# Shaping a minibinder for a CopG domain protein

The target is a ribbon-helix-helix CopG domain-containing protein from Dietzia, and the sequence used may represent just one domain. Its binding site is largely helical, with a hydrophobic patch bordered by aspartates.

Target sequence: MTFIGTDCNERHTMAVTVRLTDQRASELSTLTRRCDRTAVWVATQALLAAAHAHTTTPMPLADYLGRQKHTRRIFIELRGDALDLVDGLAIAHTVPGHAAPSRHTIVRAALARLVDSCGGAEAAAAHLGGFDADGAEGGERHDHAAAQN

Starting minibinder, 81 residues: QELSPEKLIRLYRIRRSVYERGKGKGGGFITKEEVKKIFAEEKEEIKEIMKEKKTSPEEQEEFLKQFDNLYEEFISKFPKK

Backbone model:
Amino acid sequence: MTFIGTDCNERHTMAVTVRLTDQRASELSTLTRRCDRTAVWVATQALLAAAHAHTTTPMPLADYLGRQKHTRRIFIELRGDALDLVDGLAIAHTVPGHAAPSRHTIVRAALARLVDSCGGAEAAAAHLGGFDADGAEGGERHDHAAAQN
Amino acid sequence: QELSPEKLIRLYRIRRSVYERGKGKGGGFITKEEVKKIFAEEKEEIKEIMKEKKTSPEEQEEFLKQFDNLYEEFISKFPKK
């Protein structure tokens, strides 16, 4: 569930077409599949992580803003709090006298940064989903906890 | 000290809000005095919110530090006297 969207029923949404390399698209696919979450949820987590890293600088978003050959497109509908993050990050990375980075650039960079900072798509998925990086196979289906509740 | 997601988002919301005001309807530029006023008002509101929510002293200090850094970021864009 989206931590960002728990408070209100804001109707502020913005559709963003995010262009990715084949590699980054494959990584996003891994994240959505392994976490059982939508692309918008994953993108939101990436934006939160980038926002936090901006204040601590362990792997800055700025290193990911460069142009790349992107061949894949995904459609992400950002909501209220995620829009504040993406626009705020764009403003924070605006070179004086130049236009702010586009929303698509910020989302693309945040996704790439998230994956790299975790050490790969499987590690990022484990981090976001709260499971082991090697993928917990089916064990949770019939674990001892099923005897409760 | 790590900020809660709620407080982190608020800093970015302030950044966006000040930027939008700087683009000004009618083509006007935001002035240094307007930035100071906005940040002063936001700072008082945030202090009240943190008091109401009983935010820990450590998190309050971290938030206000980042708030002041954001203020300096905007102020630095104006010419010196």

The starting binder engages mainly through helix 1. Its P5, L8, I9, Y12 and Y19 cover a surface that includes target L48, A51, L85, L89 and I91, while its R13 and R16 pair with the aspartates.

All structures and binding changes here are computational predictions, not measurements. Each candidate is built from and compared with the incumbent, the best design so far.

## 1. E2D+R16E

Binder E2 rests against target H52. Binder R16 forms salt bridges with target D84 and D87, near the target's similarly charged R103. The mutations are predicted to diminish binding sharply, so the starting design stays. No reliable pose emerges. A glutamate facing two aspartates probably turns attraction into repulsion, although E2D may contribute.

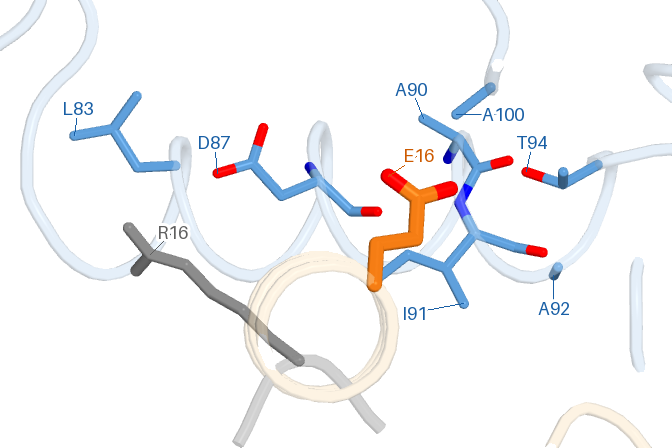
R16E overlaid on the earlier pose, with the old side chain gray, the new one orange and target residues, including L83, D87 and I91, blue. Only one of the repeated predictions is pictured each time, with dashes for its possible hydrogen bonds; only those that persist from model to model count as bonds in the text.

## 2. E6R+E73P

Binder E6, in helix 1, has no stable target contact, and E73, in helix 3, grazes target A92. This pair is expected to hurt greatly and is discarded. The binder cannot be placed with confidence, perhaps because proline, lacking a backbone amide hydrogen, disrupts helix 3.

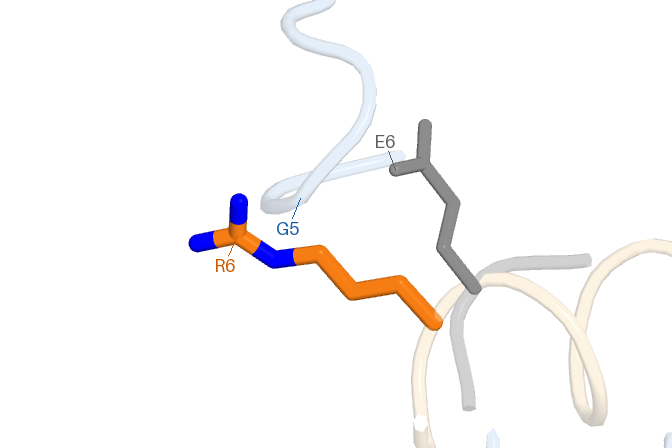
E6R shown with target G5.

## 3. Y12F+I49E

Binder Y12 lies against target A51, L85, G88 and L89 and hydrogen-bonds to the A51 backbone. Binder I49, in helix 2, makes no lasting contact. A large boost in binding is predicted, and the candidate becomes the incumbent.

F12 gives up the hydrogen bond but keeps the packing and adds target H54, while E49 finds no partner. This mostly nonpolar pocket may prefer a ring with no hydroxyl to bury, though neither mutation is tested alone.

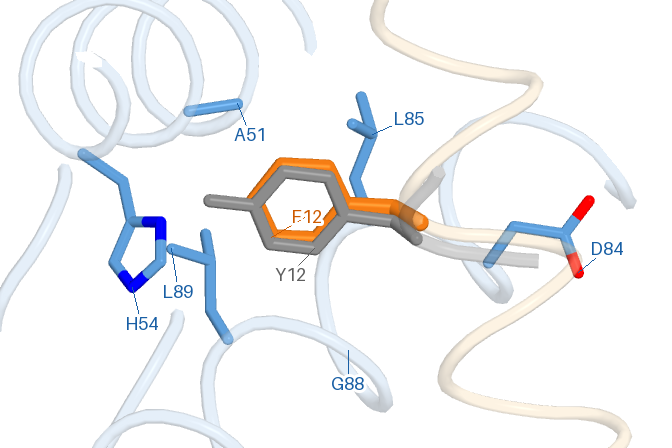
Y12F among target A51, H54, L85, G88 and L89.

## 4. F12S+Y19E

Binder F12 occupies that pocket, and Y19, further along helix 1, leans on target I91. Replacing both is expected to hurt, and the incumbent stands. The binder adopts a different pose, where S12 hydrogen-bonds to the backbone of target D84 and touches D84 and D87, while E19 has no consistent contact. Losing two rings likely removes hydrophobic surface that positions the helix.

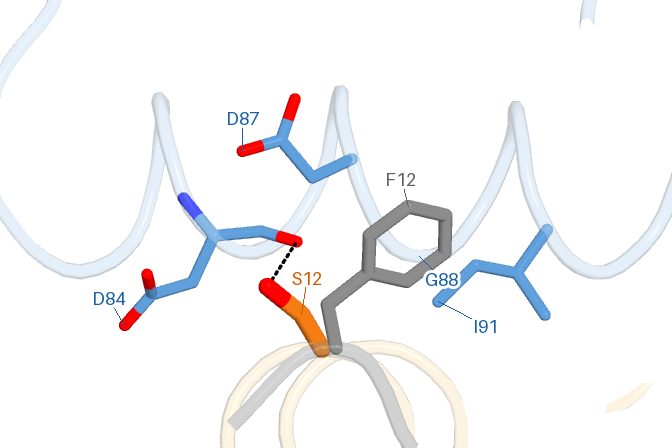
F12S near target D84, D87, G88 and I91, with the old binder overlaid on the new pose.

## 5. Y71E

Binder Y71 sits in helix 3 without a regular partner on the target. Glutamate here is predicted to boost binding and is carried forward. E71 has no such partner either, so direct contacts do not explain the gain.

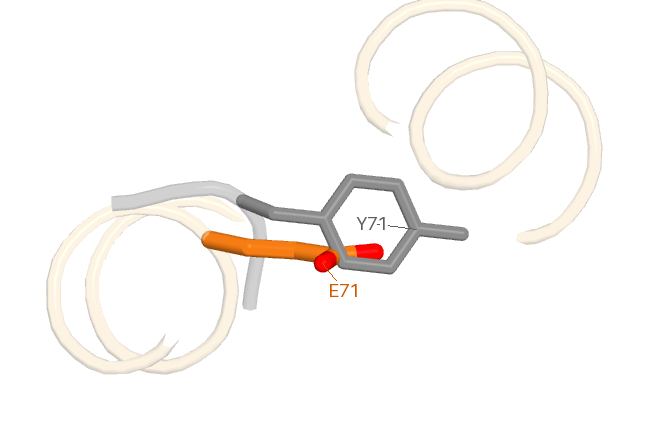
Y71E, with no target residue near enough to draw.

## 6. I9L+E73Q

In the incumbent, I9 nestles against target D81 and L85, and E73 hydrogen-bonds to target H54. Predicted binding diminishes steeply, and both mutations are dropped. There is no trustworthy pose to inspect. Leucine's different branching may fit poorly, or neutral glutamine may be a weaker partner for the histidine.

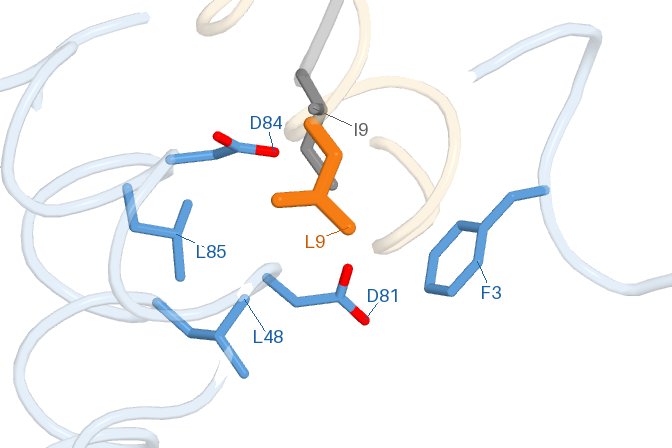
I9L beside target L48, D81, D84 and L85.

## 7. P5D+L8V

Near the start of helix 1, binder P5 brushes target L48, and binder L8 contacts target A51 and H52. Together the mutations are expected to help, and both enter the incumbent.

D5 packs against target L48 and hydrogen-bonds to H52, while V8 keeps leucine's partners. Elsewhere, binder E2 leaves target H52, binder R15 leaves target I91, and binder R16 again lies near target R103. The new hydrogen bond may outweigh those costs, and aspartate generally suits a helix's first turn, but the credit belongs to the pair.

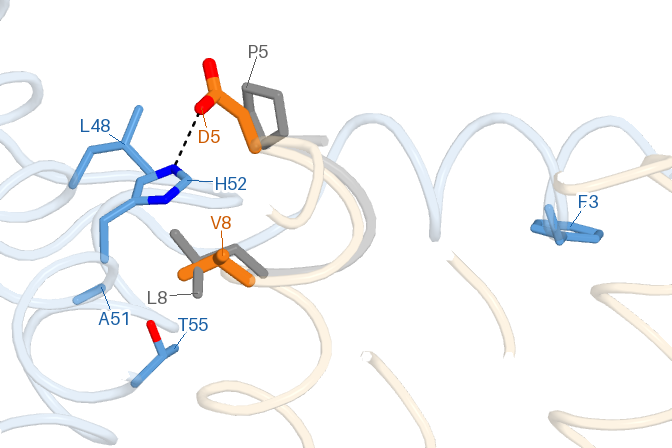
P5D+L8V with target L48, A51, H52 and T55.

## 8. S4L+R16M

Binder S4, in the opening loop, skims target H52, while R16 bridges to target D84 and D87. The candidate is expected to hurt binding badly and is set aside. Its placement is uncertain. Methionine offers length without charge, so lost salt bridges are a plausible cause, with S4L's share unknown.

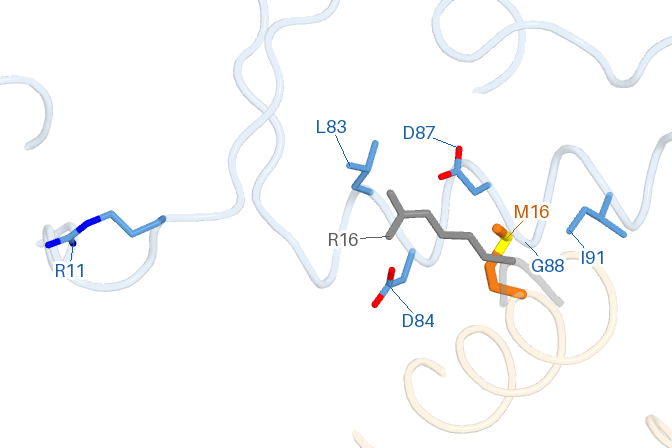
R16M near target D84, D87, G88 and I91.

## 9. R15I+D68N

Binder R15 hydrogen-bonds to target H54 and touches G88, while D68, in the binder's helix 3, has no persistent contact. Predicted binding is essentially unchanged, and the incumbent is retained. I15 settles against target I91, and N68 remains unengaged. The new hydrophobic contact may offset the lost polar one.

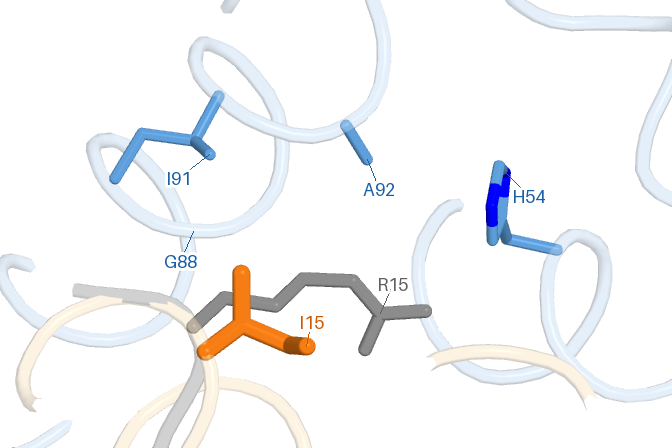
R15I with target H54, G88, I91 and A92.

## 10. F12L+Q66Y

Binder F12 contacts target A51, H54, L85, G88 and L89. Binder Q66, in helix 3, rests on target T55 and hydrogen-bonds to its backbone. These mutations are predicted to diminish binding greatly and are not kept.

In a shifted pose, L12 loses target H54 and L89, and Y66 touches target T55 without the hydrogen bond. Binder R15 and R16 gain packing, but K77 and F78 lose contacts. Leucine may fill the pocket less fully than a ring, and the missing bond could matter too.

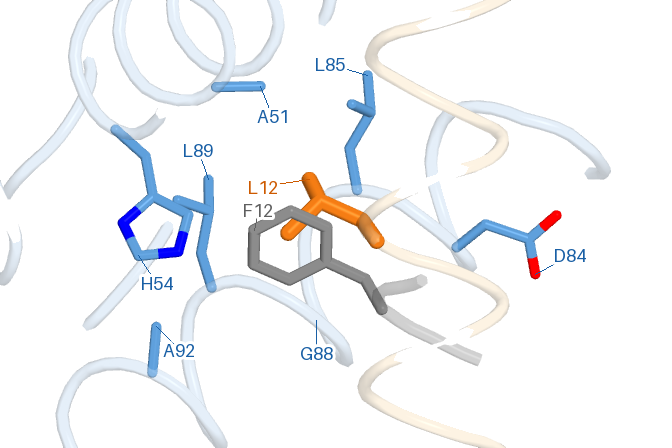
F12L among target A51, H54, L85, G88 and L89.

## 11. D5F+V8S

Binder D5 touches target L48 and hydrogen-bonds to H52, and binder V8 covers target A51 and H52. The expected harm to binding is large, so the incumbent holds. No dependable pose results. Phenylalanine cannot reproduce aspartate's hydrogen bond, and serine offers little nonpolar surface, so either could loosen this end of the helix.

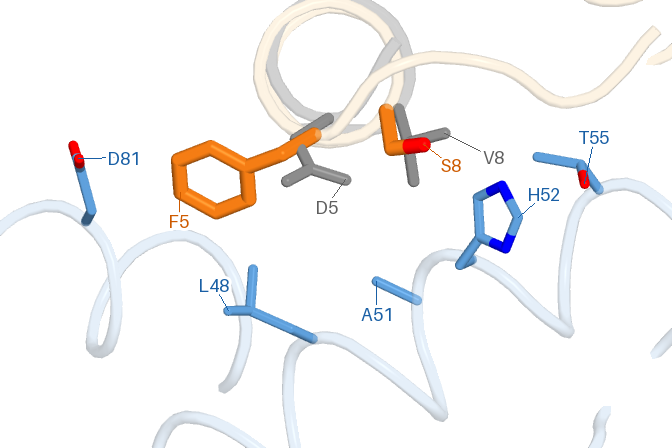
D5F+V8S beside target L48, A51, H52 and T55.

## 12. L3S

Binder L3, in the opening loop, makes only glancing contact with target H52. Serine is predicted to diminish binding severely, and leucine stays. S3 has no stable contact. Binder R15 gains target I91, but the binder's Q66, K77 and F78 lose interactions with target T55, P96 and I91, respectively. The small local contact hardly explains so large an effect; L3 may instead support the binder's own structure.

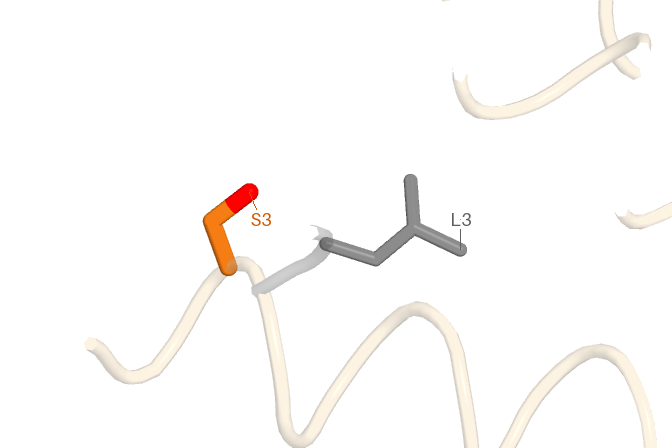
L3S, with the old binder overlaid on the new pose and no target residue within drawing range.

## 13. E73K+K77Y

In helix 3, binder E73 hydrogen-bonds to target H54. Binder K77 hydrogen-bonds to the backbones of target A92 and T94 and lies against P96. The change is expected to hurt substantially and is rejected. The pose shifts, neither new residue holds a contact, binder R15 loses its bond to target H54, and binder F78 leaves target I91 and T94. The original polar pair probably helps fasten this part of the binder.

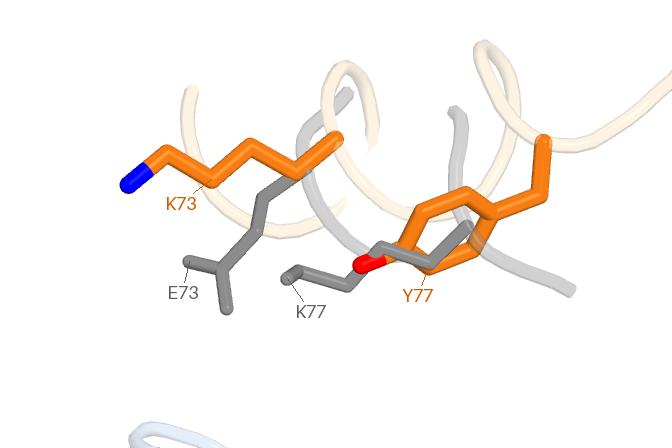
E73K+K77Y, with the old binder overlaid on the new pose and no target residue close enough to show.

## 14. E73M+K77I

Nonpolar side chains now replace binder E73, the partner of target H54, and binder K77, the partner of target A92, T94 and P96. Predicted binding falls far below that of the incumbent, which remains. With the pose shifted, M73 meets target H54 and P58, and I77 just reaches target I91. Binder R15 gains packing, but F78 again loses its partners. Hydrophobic contact apparently cannot replace the hydrogen bonds.

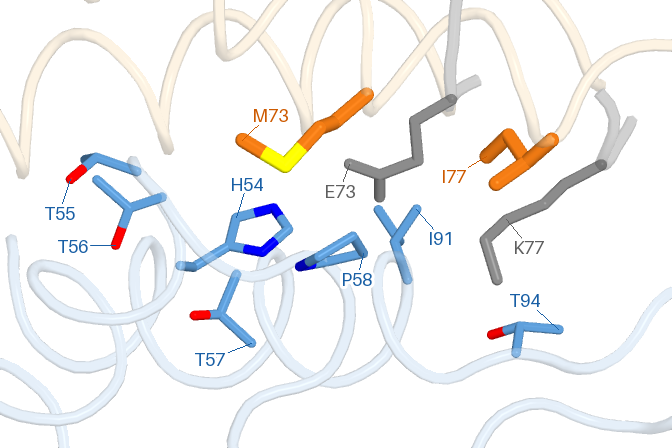
E73M+K77I with target H54, P58, I91 and T94.

## 15. E73V+K77S

Shorter residues replace binder E73 and K77, which bond to target H54 and the target backbone, respectively. This combination is expected to hurt heavily and is left behind. Neither V73 nor S77 engages the target steadily. Binder R15 picks up target I91, but binder F78 detaches again. Serine can donate a hydrogen bond, yet probably lacks the reach.

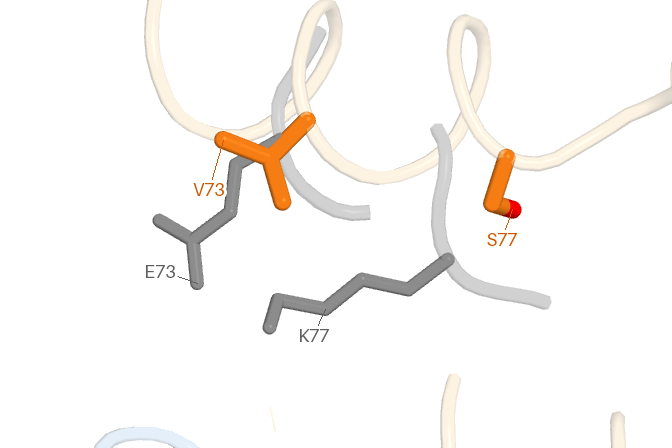
E73V+K77S, with the old binder overlaid on the new pose and no target residue near enough to appear.

## 16. I9V+R16N

Binder I9 touches target L48, D81 and L85, and binder R16 pairs with target D84 and D87. The mutations are predicted to diminish binding and are not adopted.

The pose shifts, V9 loses target L48, and N16 trades the salt bridges for hydrogen bonds to the backbones of target D84 and G88, still touching D87. Binder R15 gains target I91, but binder R13 loses packing on target D84, and binder K77 loses its backbone bonds. As with glutamate and methionine, the missing positive charge at position 16 is a likely cost, though the smaller V9 may add to it.

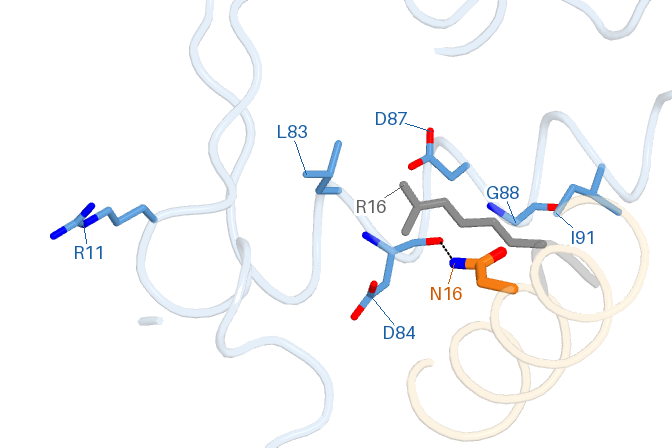
R16N near target D84, D87, G88 and I91.

## What the target wants

The best design is candidate 7, which carries P5D+L8V+Y12F+I49E+Y71E and is predicted to bind far better than the start, with a confidently modelled interface.

Final sequence: QELSDEKVIRLFRIRRSVYERGKGKGGGFITKEEVKKIFAEEKEEIKEEMKEKKTSPEEQEEFLKQFDNLEEEFISKFPKK

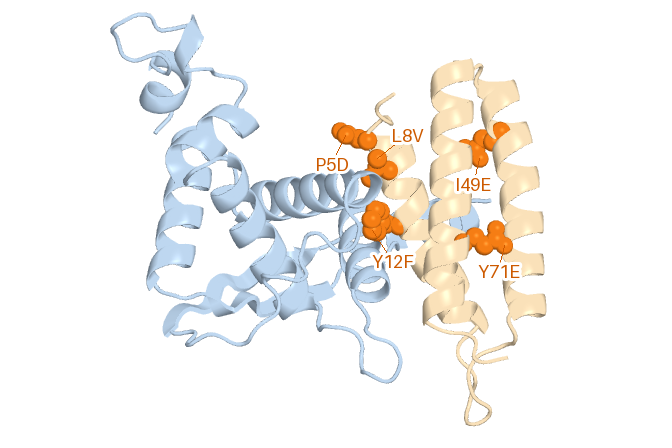
The final complex, with the target pale blue, the binder pale orange and side chains that differ from the start as orange spheres.

The predictions favor a helix 1 with a nonpolar center and polar edges. Binder V8, I9 and F12 cover the patch around target A51 and L85, with phenylalanine the preferred residue of those tried at position 12. Binder Y19 covers target I91, D5 bonds to target H52, and R13 and R16 supply positive charge for target D81, D84 and D87. Position 15 appears to accept arginine or isoleucine.

They also favor long polar side chains on helix 3: Q66 for the backbone of target T55, E73 for target H54, and K77 for the backbones of target A92 and T94. Beside them, the binder's aromatic F74 and F78 cover target I91. Most of these preferences are inferred from contacts or paired mutations. Only the binder's E71 and L3 are supported by single changes, and neither makes substantial contact.

The predictions argue against removing the binder's ring at position 12 or positive charge at 16, putting serine at 3, and giving up the hydrogen bonds at 73 and 77, even for new hydrophobic contact.